Interviewer: A glutamate sits on one of the target's strands, near two arginines and a stretch of hydrophobic side chains. The protein is a methyltransferase family member from Paenibacillus taihuensis.

Target sequence: MKAMYRNIHRVLKTGGYSVMFDVHPFMRPFSGEAGTLEVVKPYDKTGPIGDVPRYRWRVQDFVNAIVSSGLSLARLEEMYAVDGTFWVDESDDDVKQPSQAELDSYCDWKSNPLAALPQWLAVRSVK

Starting nanobody: QVQLQESGGGLVQAGGSLRLSCAASGNHVDTDSHGWYRQAPGKEREFVAAIILDDFTFYADSVKGRFTISRDNAKNTVYLQMNSLKPEDTAVYYCASGNFKYWGQGTQVTVSS

Predicted starting complex, target first:
Amino acid sequence: MKAMYRNIHRVLKTGGYSVMFDVHPFMRPFSGEAGTLEVVKPYDKTGPIGDVPRYRWRVQDFVNAIVSSGLSLARLEEMYAVDGTFWVDESDDDVKQPSQAELDSYCDWKSNPLAALPQWLAVRSVK
Amino acid sequence: QVQLQESGGGLVQAGGSLRLSCAASGNHVDTDSHGWYRQAPGKEREFVAAIILDDFTFYADSVKGRFTISRDNAKNTVYLQMNSLKPEDTAVYYCASGNFKYWGQGTQVTVSS
């Protein structure tokens, strides 16, 4: 599951066209904890966020960056997580990993309301 | 709702070929991204191939050059052509569609040495 998204991201930076793949902007206002719709920031708070800093672009920001650079938007797709690991923080060694049953429930929108929205945004542009 | 039906699995000798089919029906299937995943006994489900953004294709490193994903929008069907099959390709193969929201029940591929 995660391997497909890493492979897509790697390939999308090559060739005679531009393809962008990122976490869907609809996910960014929420904490990202499975099972909750806890809002932690407004959708239009795009950044800088934190000390690094980070940016959390809106759909319009991705599209308008393409248009402003003189590229044509060829296609946009909103994709879903292939499994519940989208909501698992692998960098936190102190957190027990969810069971397979819990992971499966994260993809059921009746158990995890975040699953009712798309998790990924993909955009293809051409010169 | 999208419904998916895989077919074309079976038993094949190493070095052989199979073509898997995934017939899709329901909303938005003719515009949505598709993929193939596989799961061998005792292993996690793994990515095999995807076709996204109309015709942009990706493959797992383990299958590059041997497997080809393709689609026929008129039939709402996605194919996985599998050539030069190895015993390591033995698994249940799952089709995903609807931008990976919907999954089929899987088809068994068994590659004997």

How should we read the answers?

Designer: Every structure and every effect on binding is a computational prediction, not a measurement. Numbering runs sequentially along each chain, with no antibody scheme. That glutamate is E77, and the arginines are R75 and R124. Each mutation is in the binder and is compared with the running best, initially the starting nanobody.

Interviewer: Take L53->Y + F58->L, in CDR2. L53 packs against target V19, R75, L76, E77, A122, V123 and R124, while F58 touches I8. Better, worse or a tie?

Designer: Far worse, by prediction, and no reliable pose emerges. Tyrosine may crowd the leucine's site, or the smaller L58 may lose I8; the pair doesn't separate these.

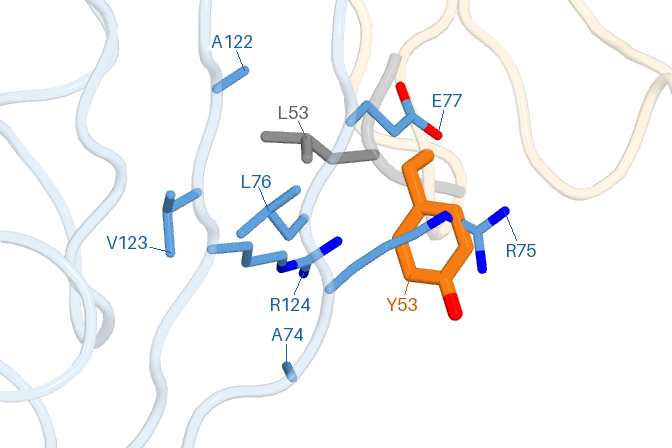
L53->Y laid onto the earlier pose near target R75, E77 and R124, with the old side chain gray, the new one orange and target residues blue. In every panel, a dashed line is a polar contact in that particular model; the description keeps to bonds found in a majority of the models.

Interviewer: In L53->I + F100->Y, the second mutation replaces a CDR3 ring resting on target M4, M79 and V82. What is the consequence for binding?

Designer: It is predicted to become much weaker, with no trustworthy placement. Both changes look conservative, but isoleucine branches closer to the backbone and tyrosine brings a hydroxyl to a greasy patch. Either could be responsible.

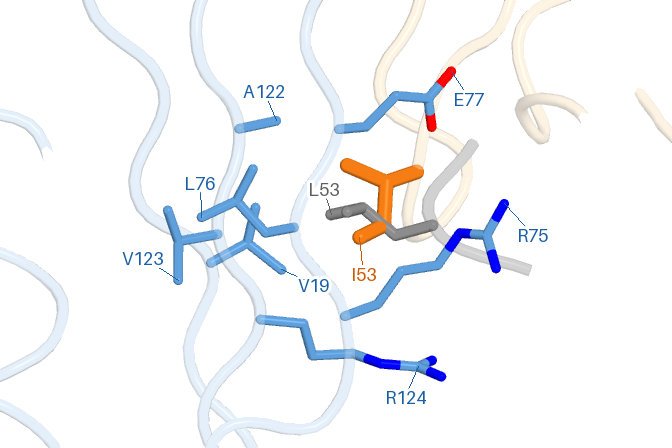
L53->I with target V19, E77, A122 and R124.

Interviewer: L53->G alone removes that leucine's side chain. Is binding enhanced?

Designer: No, it is greatly diminished in the prediction, and the pose is uncertain. Glycine could still form the leucine's backbone hydrogen bonds to target E77 and R124, so I infer that the side chain's packing, or its restraint on the loop, matters.

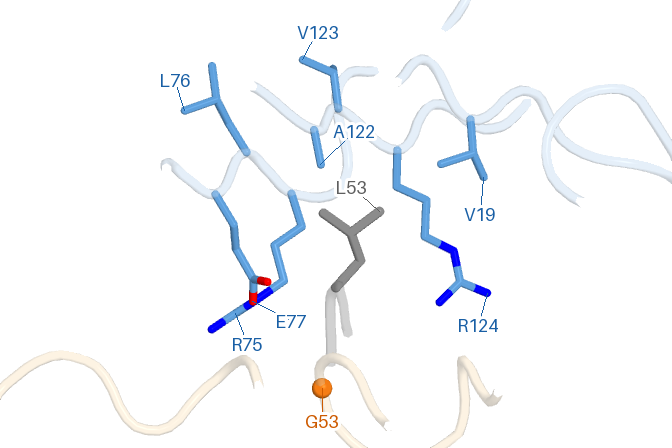
L53->G laid onto the earlier pose beside target V19, E77 and R124.

Interviewer: F100->E puts an acid where the ring meets target M4, M79 and V82. Is that deleterious?

Designer: Yes, severely so as modelled, with no convincing complex. Those methionines and the valine probably suit a broad nonpolar face and offer a charge nothing to pair with.

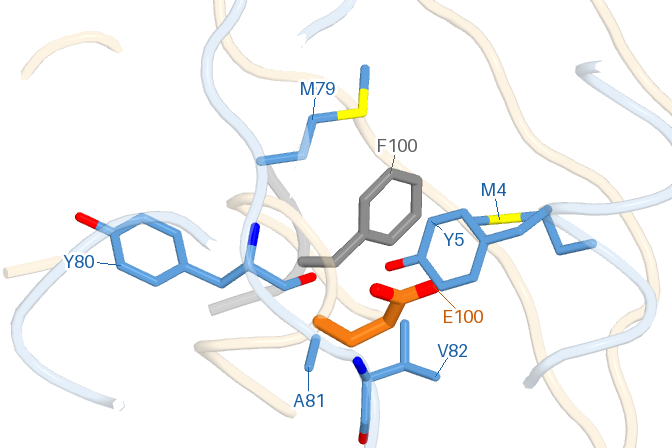
F100->E laid onto the earlier pose near target M4, M79 and V82.

Interviewer: If the running best acquires F100->I, presenting an aliphatic group to the same patch, which way would binding move?

Designer: Most likely far downward, and the binder finds no dependable position. Hydrophobicity alone seems insufficient here. The ring's size and shape may be needed for packing or for supporting CDR3.

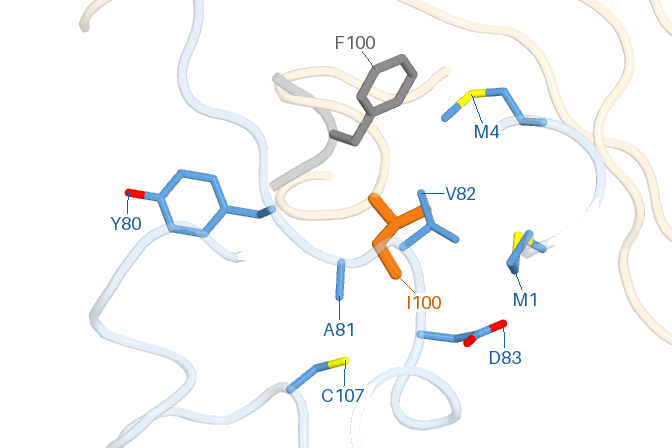
F100->I laid onto the earlier pose near target M1, M4 and V82.

Interviewer: In CDR1, T31 makes a backbone hydrogen bond to target R75, and S33 hydrogen-bonds to E77. How would you label T31->V + S33->N?

Designer: Far worse in the prediction, without a credible pose. Asparagine may be too long to reproduce serine's bond, though the loss of threonine's hydroxyl could also contribute.

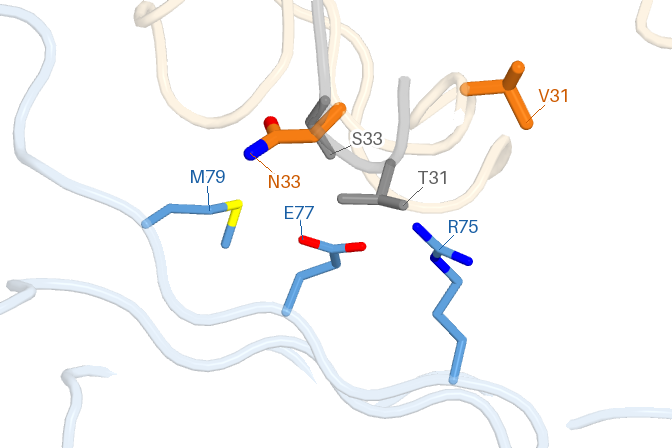
T31->V + S33->N with target R75, E77 and M79.

Interviewer: I52 lies against target M79, next to L53 and its cluster of strand contacts. What does I52->L + L53->A do?

Designer: Computed binding weakens sharply, leaving the arrangement unresolved. Alanine would leave much of the leucine's space empty, which fits the glycine result, but the change at 52 may share the blame.

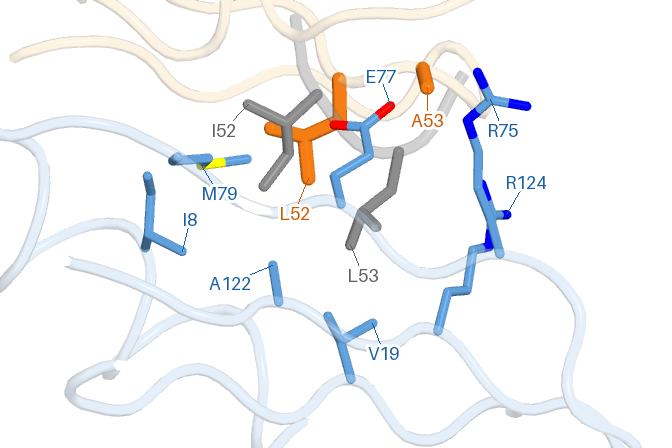
I52->L + L53->A laid onto the earlier pose near target V19, E77, M79 and R124.

Interviewer: K101 in CDR3 rests against target Y80. Does K101->Y enhance binding?

Designer: No, predicted binding drops steeply, and no pose is well supported. One might expect two tyrosines to stack, but this spot may need a flexible chain, a positive charge or both.

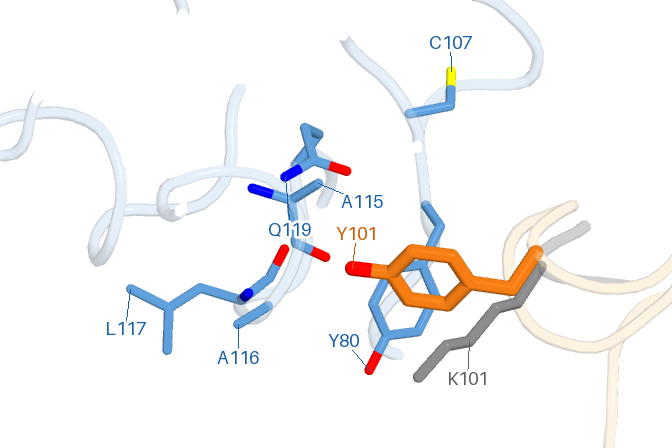
K101->Y laid onto the earlier pose near target Y80, C107 and A115.

Interviewer: Is K101->R, at that same contact with Y80, harmful?

Designer: No, it is predicted to be about neutral. Arginine keeps the Y80 packing and hydrogen-bonds to the target's A115 backbone. That fits a preference for a long cation, but the bond brings no clear gain, so lysine stays.

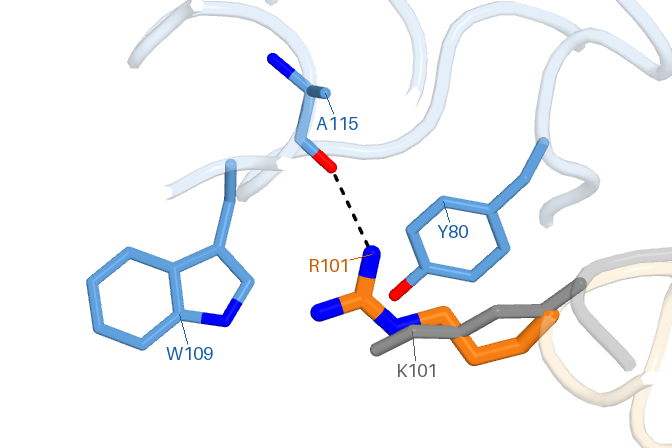
K101->R with target Y80, W109 and A115.

Interviewer: Suppose we add L53->K + D54->Q. The leucine nestles among the strands, while D54 only grazes target R75 and E77. Where would binding go?

Designer: A long way down, the prediction says, with no reliable docking. Lysine would put a charge near two target arginines in place of a compact hydrophobe, though glutamine's share is unknown.

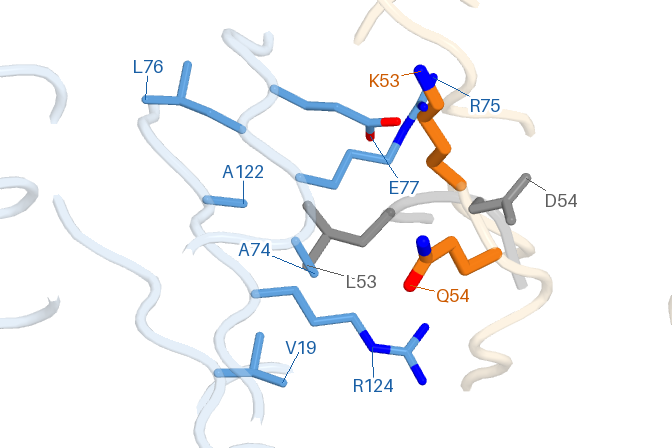
L53->K + D54->Q laid onto the earlier pose near target R75, E77 and R124.

Interviewer: S33->D replaces the serine that hydrogen-bonds to target E77. Better, worse or level?

Designer: Much worse as computed, and the placement is doubtful. Aspartate would remove a small hydrogen-bond donor and set one negative charge against another, a plausible explanation.

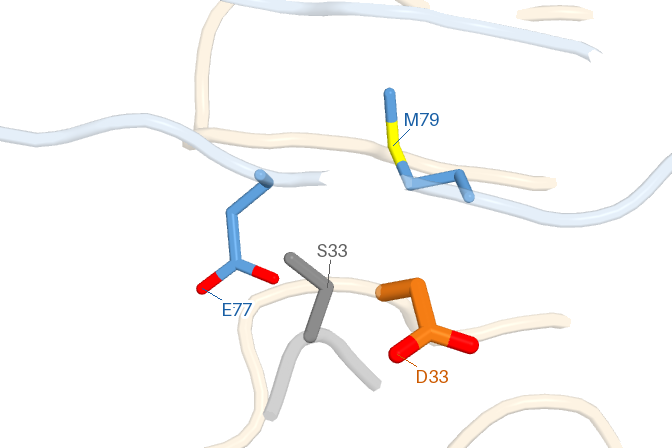
S33->D with target E77 and M79.

Interviewer: What follows from I52->T, at the contact with target M79?

Designer: Binding is expected to become far weaker, with no settled pose. Threonine keeps the branching but is smaller and more polar, so it probably covers the methionine poorly.

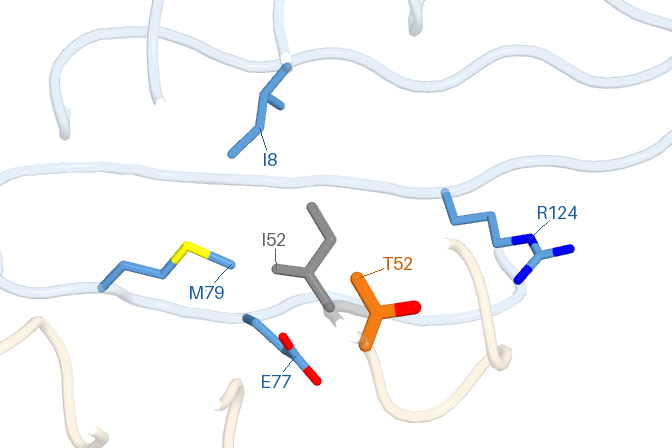
I52->T laid onto the earlier pose near target I8, E77 and M79.

Interviewer: G98 in CDR3 hardly reaches target Y80. Does G98->F enhance binding?

Designer: Yes, predicted binding is enhanced, and this mutant becomes the running best. F98 packs against target M1, M79 and V82 and forms a backbone-to-backbone hydrogen bond with Y80. It probably supplies hydrophobic cover that glycine cannot.

Other contacts shift too. Framework Y37 gains packing and a hydrogen bond with target D83, and the backbone of R45 bonds to target Q100. Binder N99 loses its contacts with E78 apart from a glancing one, and L53 leaves L76.

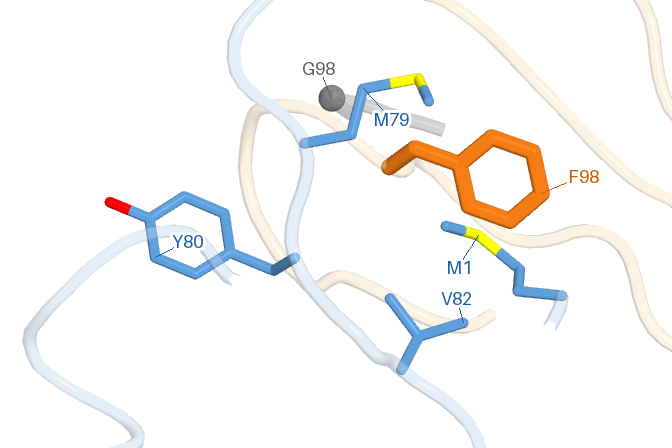
G98->F with the old binder laid onto the new pose, beside target M1, M79, Y80 and V82.

Interviewer: With F98 in place, L53 still packs against target V19, R75, E77, A122, V123 and R124. Is L53->G deleterious now?

Designer: Yes, strongly so in the prediction, again without a believable pose. The added CDR3 packing apparently cannot substitute for this CDR2 side chain.

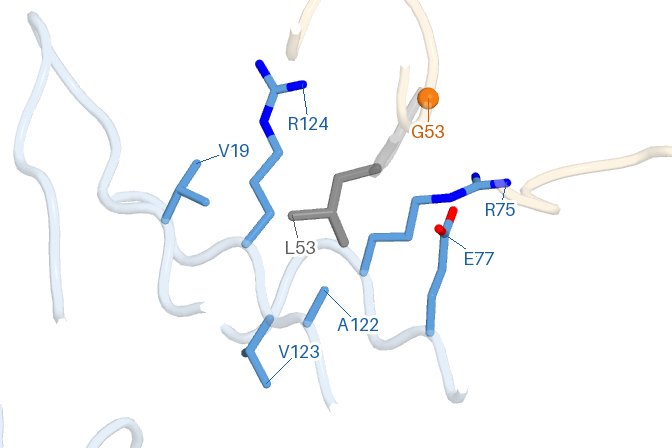
L53->G laid onto the earlier pose near target V19, A122 and R124.

Interviewer: Imagine the running best with F98->L + N99->I. F98 covers target M1, M79 and V82, and N99 just brushes E77 through Y80. Which direction would binding take?

Designer: Upward, by prediction, so both mutations are carried forward. L98 gives up M1 but keeps M79, V82 and the Y80 backbone bond, while I99 packs against E77. Binder I52 gains target F21, K101 gains V82 and E44 gains Q100. Hydrogen bonds from Y37 to target D83 and from K101 to the C107 backbone disappear.

Position 98 evidently needn't be aromatic. The two aliphatic residues may fit more snugly, but neither can take the credit alone.

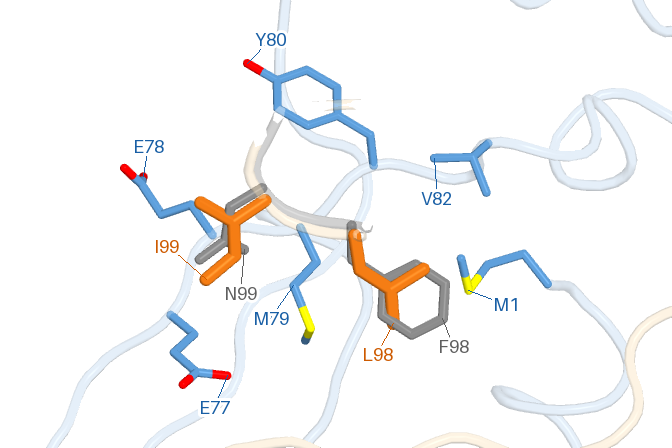
F98->L + N99->I with target E77, M79, Y80 and V82.

Interviewer: S33 hydrogen-bonds to target E77, and I99 now packs against it. What is the verdict on S33->V + I99->T?

Designer: Far worse as modelled, with no secure pose. Valine cannot make serine's side-chain bond, and threonine offers less nonpolar surface than isoleucine. The first fits the aspartate result, but their effects aren't separated.

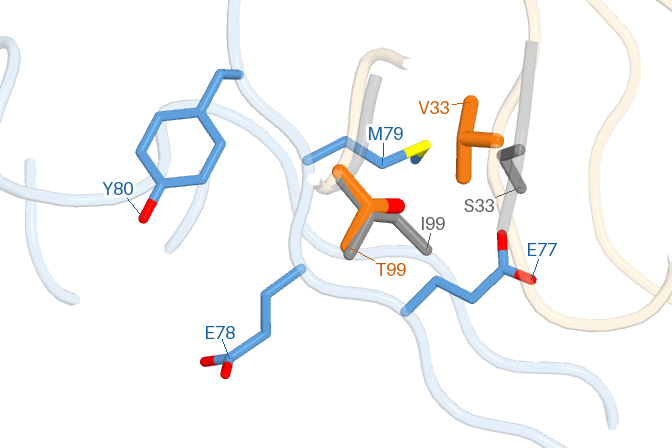
S33->V + I99->T laid onto the earlier pose near target E77, E78 and M79.

Interviewer: L53->Y + D54->Y replaces the leucine among the target's strands and the aspartate skimming R75 and E77. How does binding respond?

Designer: It is predicted to weaken greatly, and no pose can be trusted. Two large rings may overcrowd this turn, though either alone might be enough.

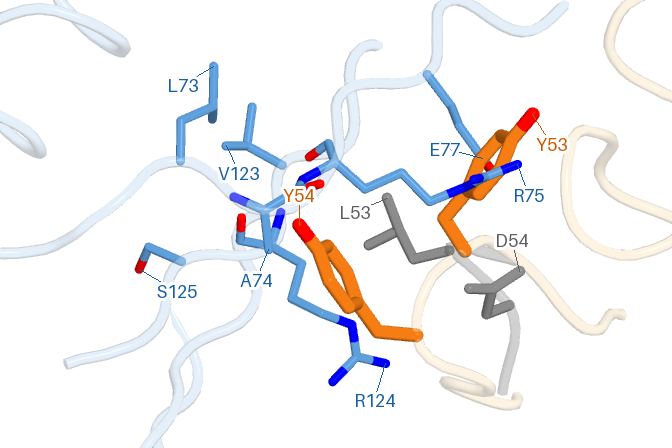
L53->Y + D54->Y laid onto the earlier pose near target R75, E77 and R124.

Interviewer: Which design comes out best overall?

Designer: The one carrying G98->L + N99->I relative to the start. Its predicted binding is far better, though confidence in the interface is only moderate.

Final sequence: QVQLQESGGGLVQAGGSLRLSCAASGNHVDTDSHGWYRQAPGKEREFVAAIILDDFTFYADSVKGRFTISRDNAKNTVYLQMNSLKPEDTAVYYCASLIFKYWGQGTQVTVSS

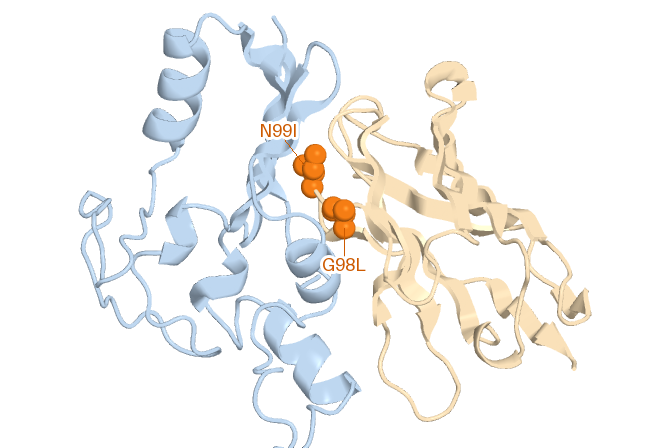
The whole final complex, with the target pale blue, the binder pale orange and the side chains that differ from the start as orange spheres.

Interviewer: So what does this target want from a binder?

Designer: The predictions favor hydrophobic packing at two places, with a small polar residue facing E77. In CDR2, they favor L53 against the strands around target V19, A122 and R124, and I52 against M79 and F21. In CDR3, they favor a substantial hydrophobe at 98, covering M79 and V82 while its backbone bonds to Y80; leucine paired with I99 does best. Position 33 suits serine, and 101 suits lysine or arginine beside Y80.

F100 is worth keeping because both single replacements fare badly in the starting design, although it is no longer among the main contacts in the final model. Binder D55 forms a salt bridge with R124, F56 and F58 cover I8, and framework Y37 and W103 meet V82, but none of those is examined in isolation.

The predictions argue against an acid facing E77, a polar residue at 52, an acid or isoleucine at 100 and tyrosine at 101. Above all, they discourage replacing L53, since every mutant that does so loses its reliable pose.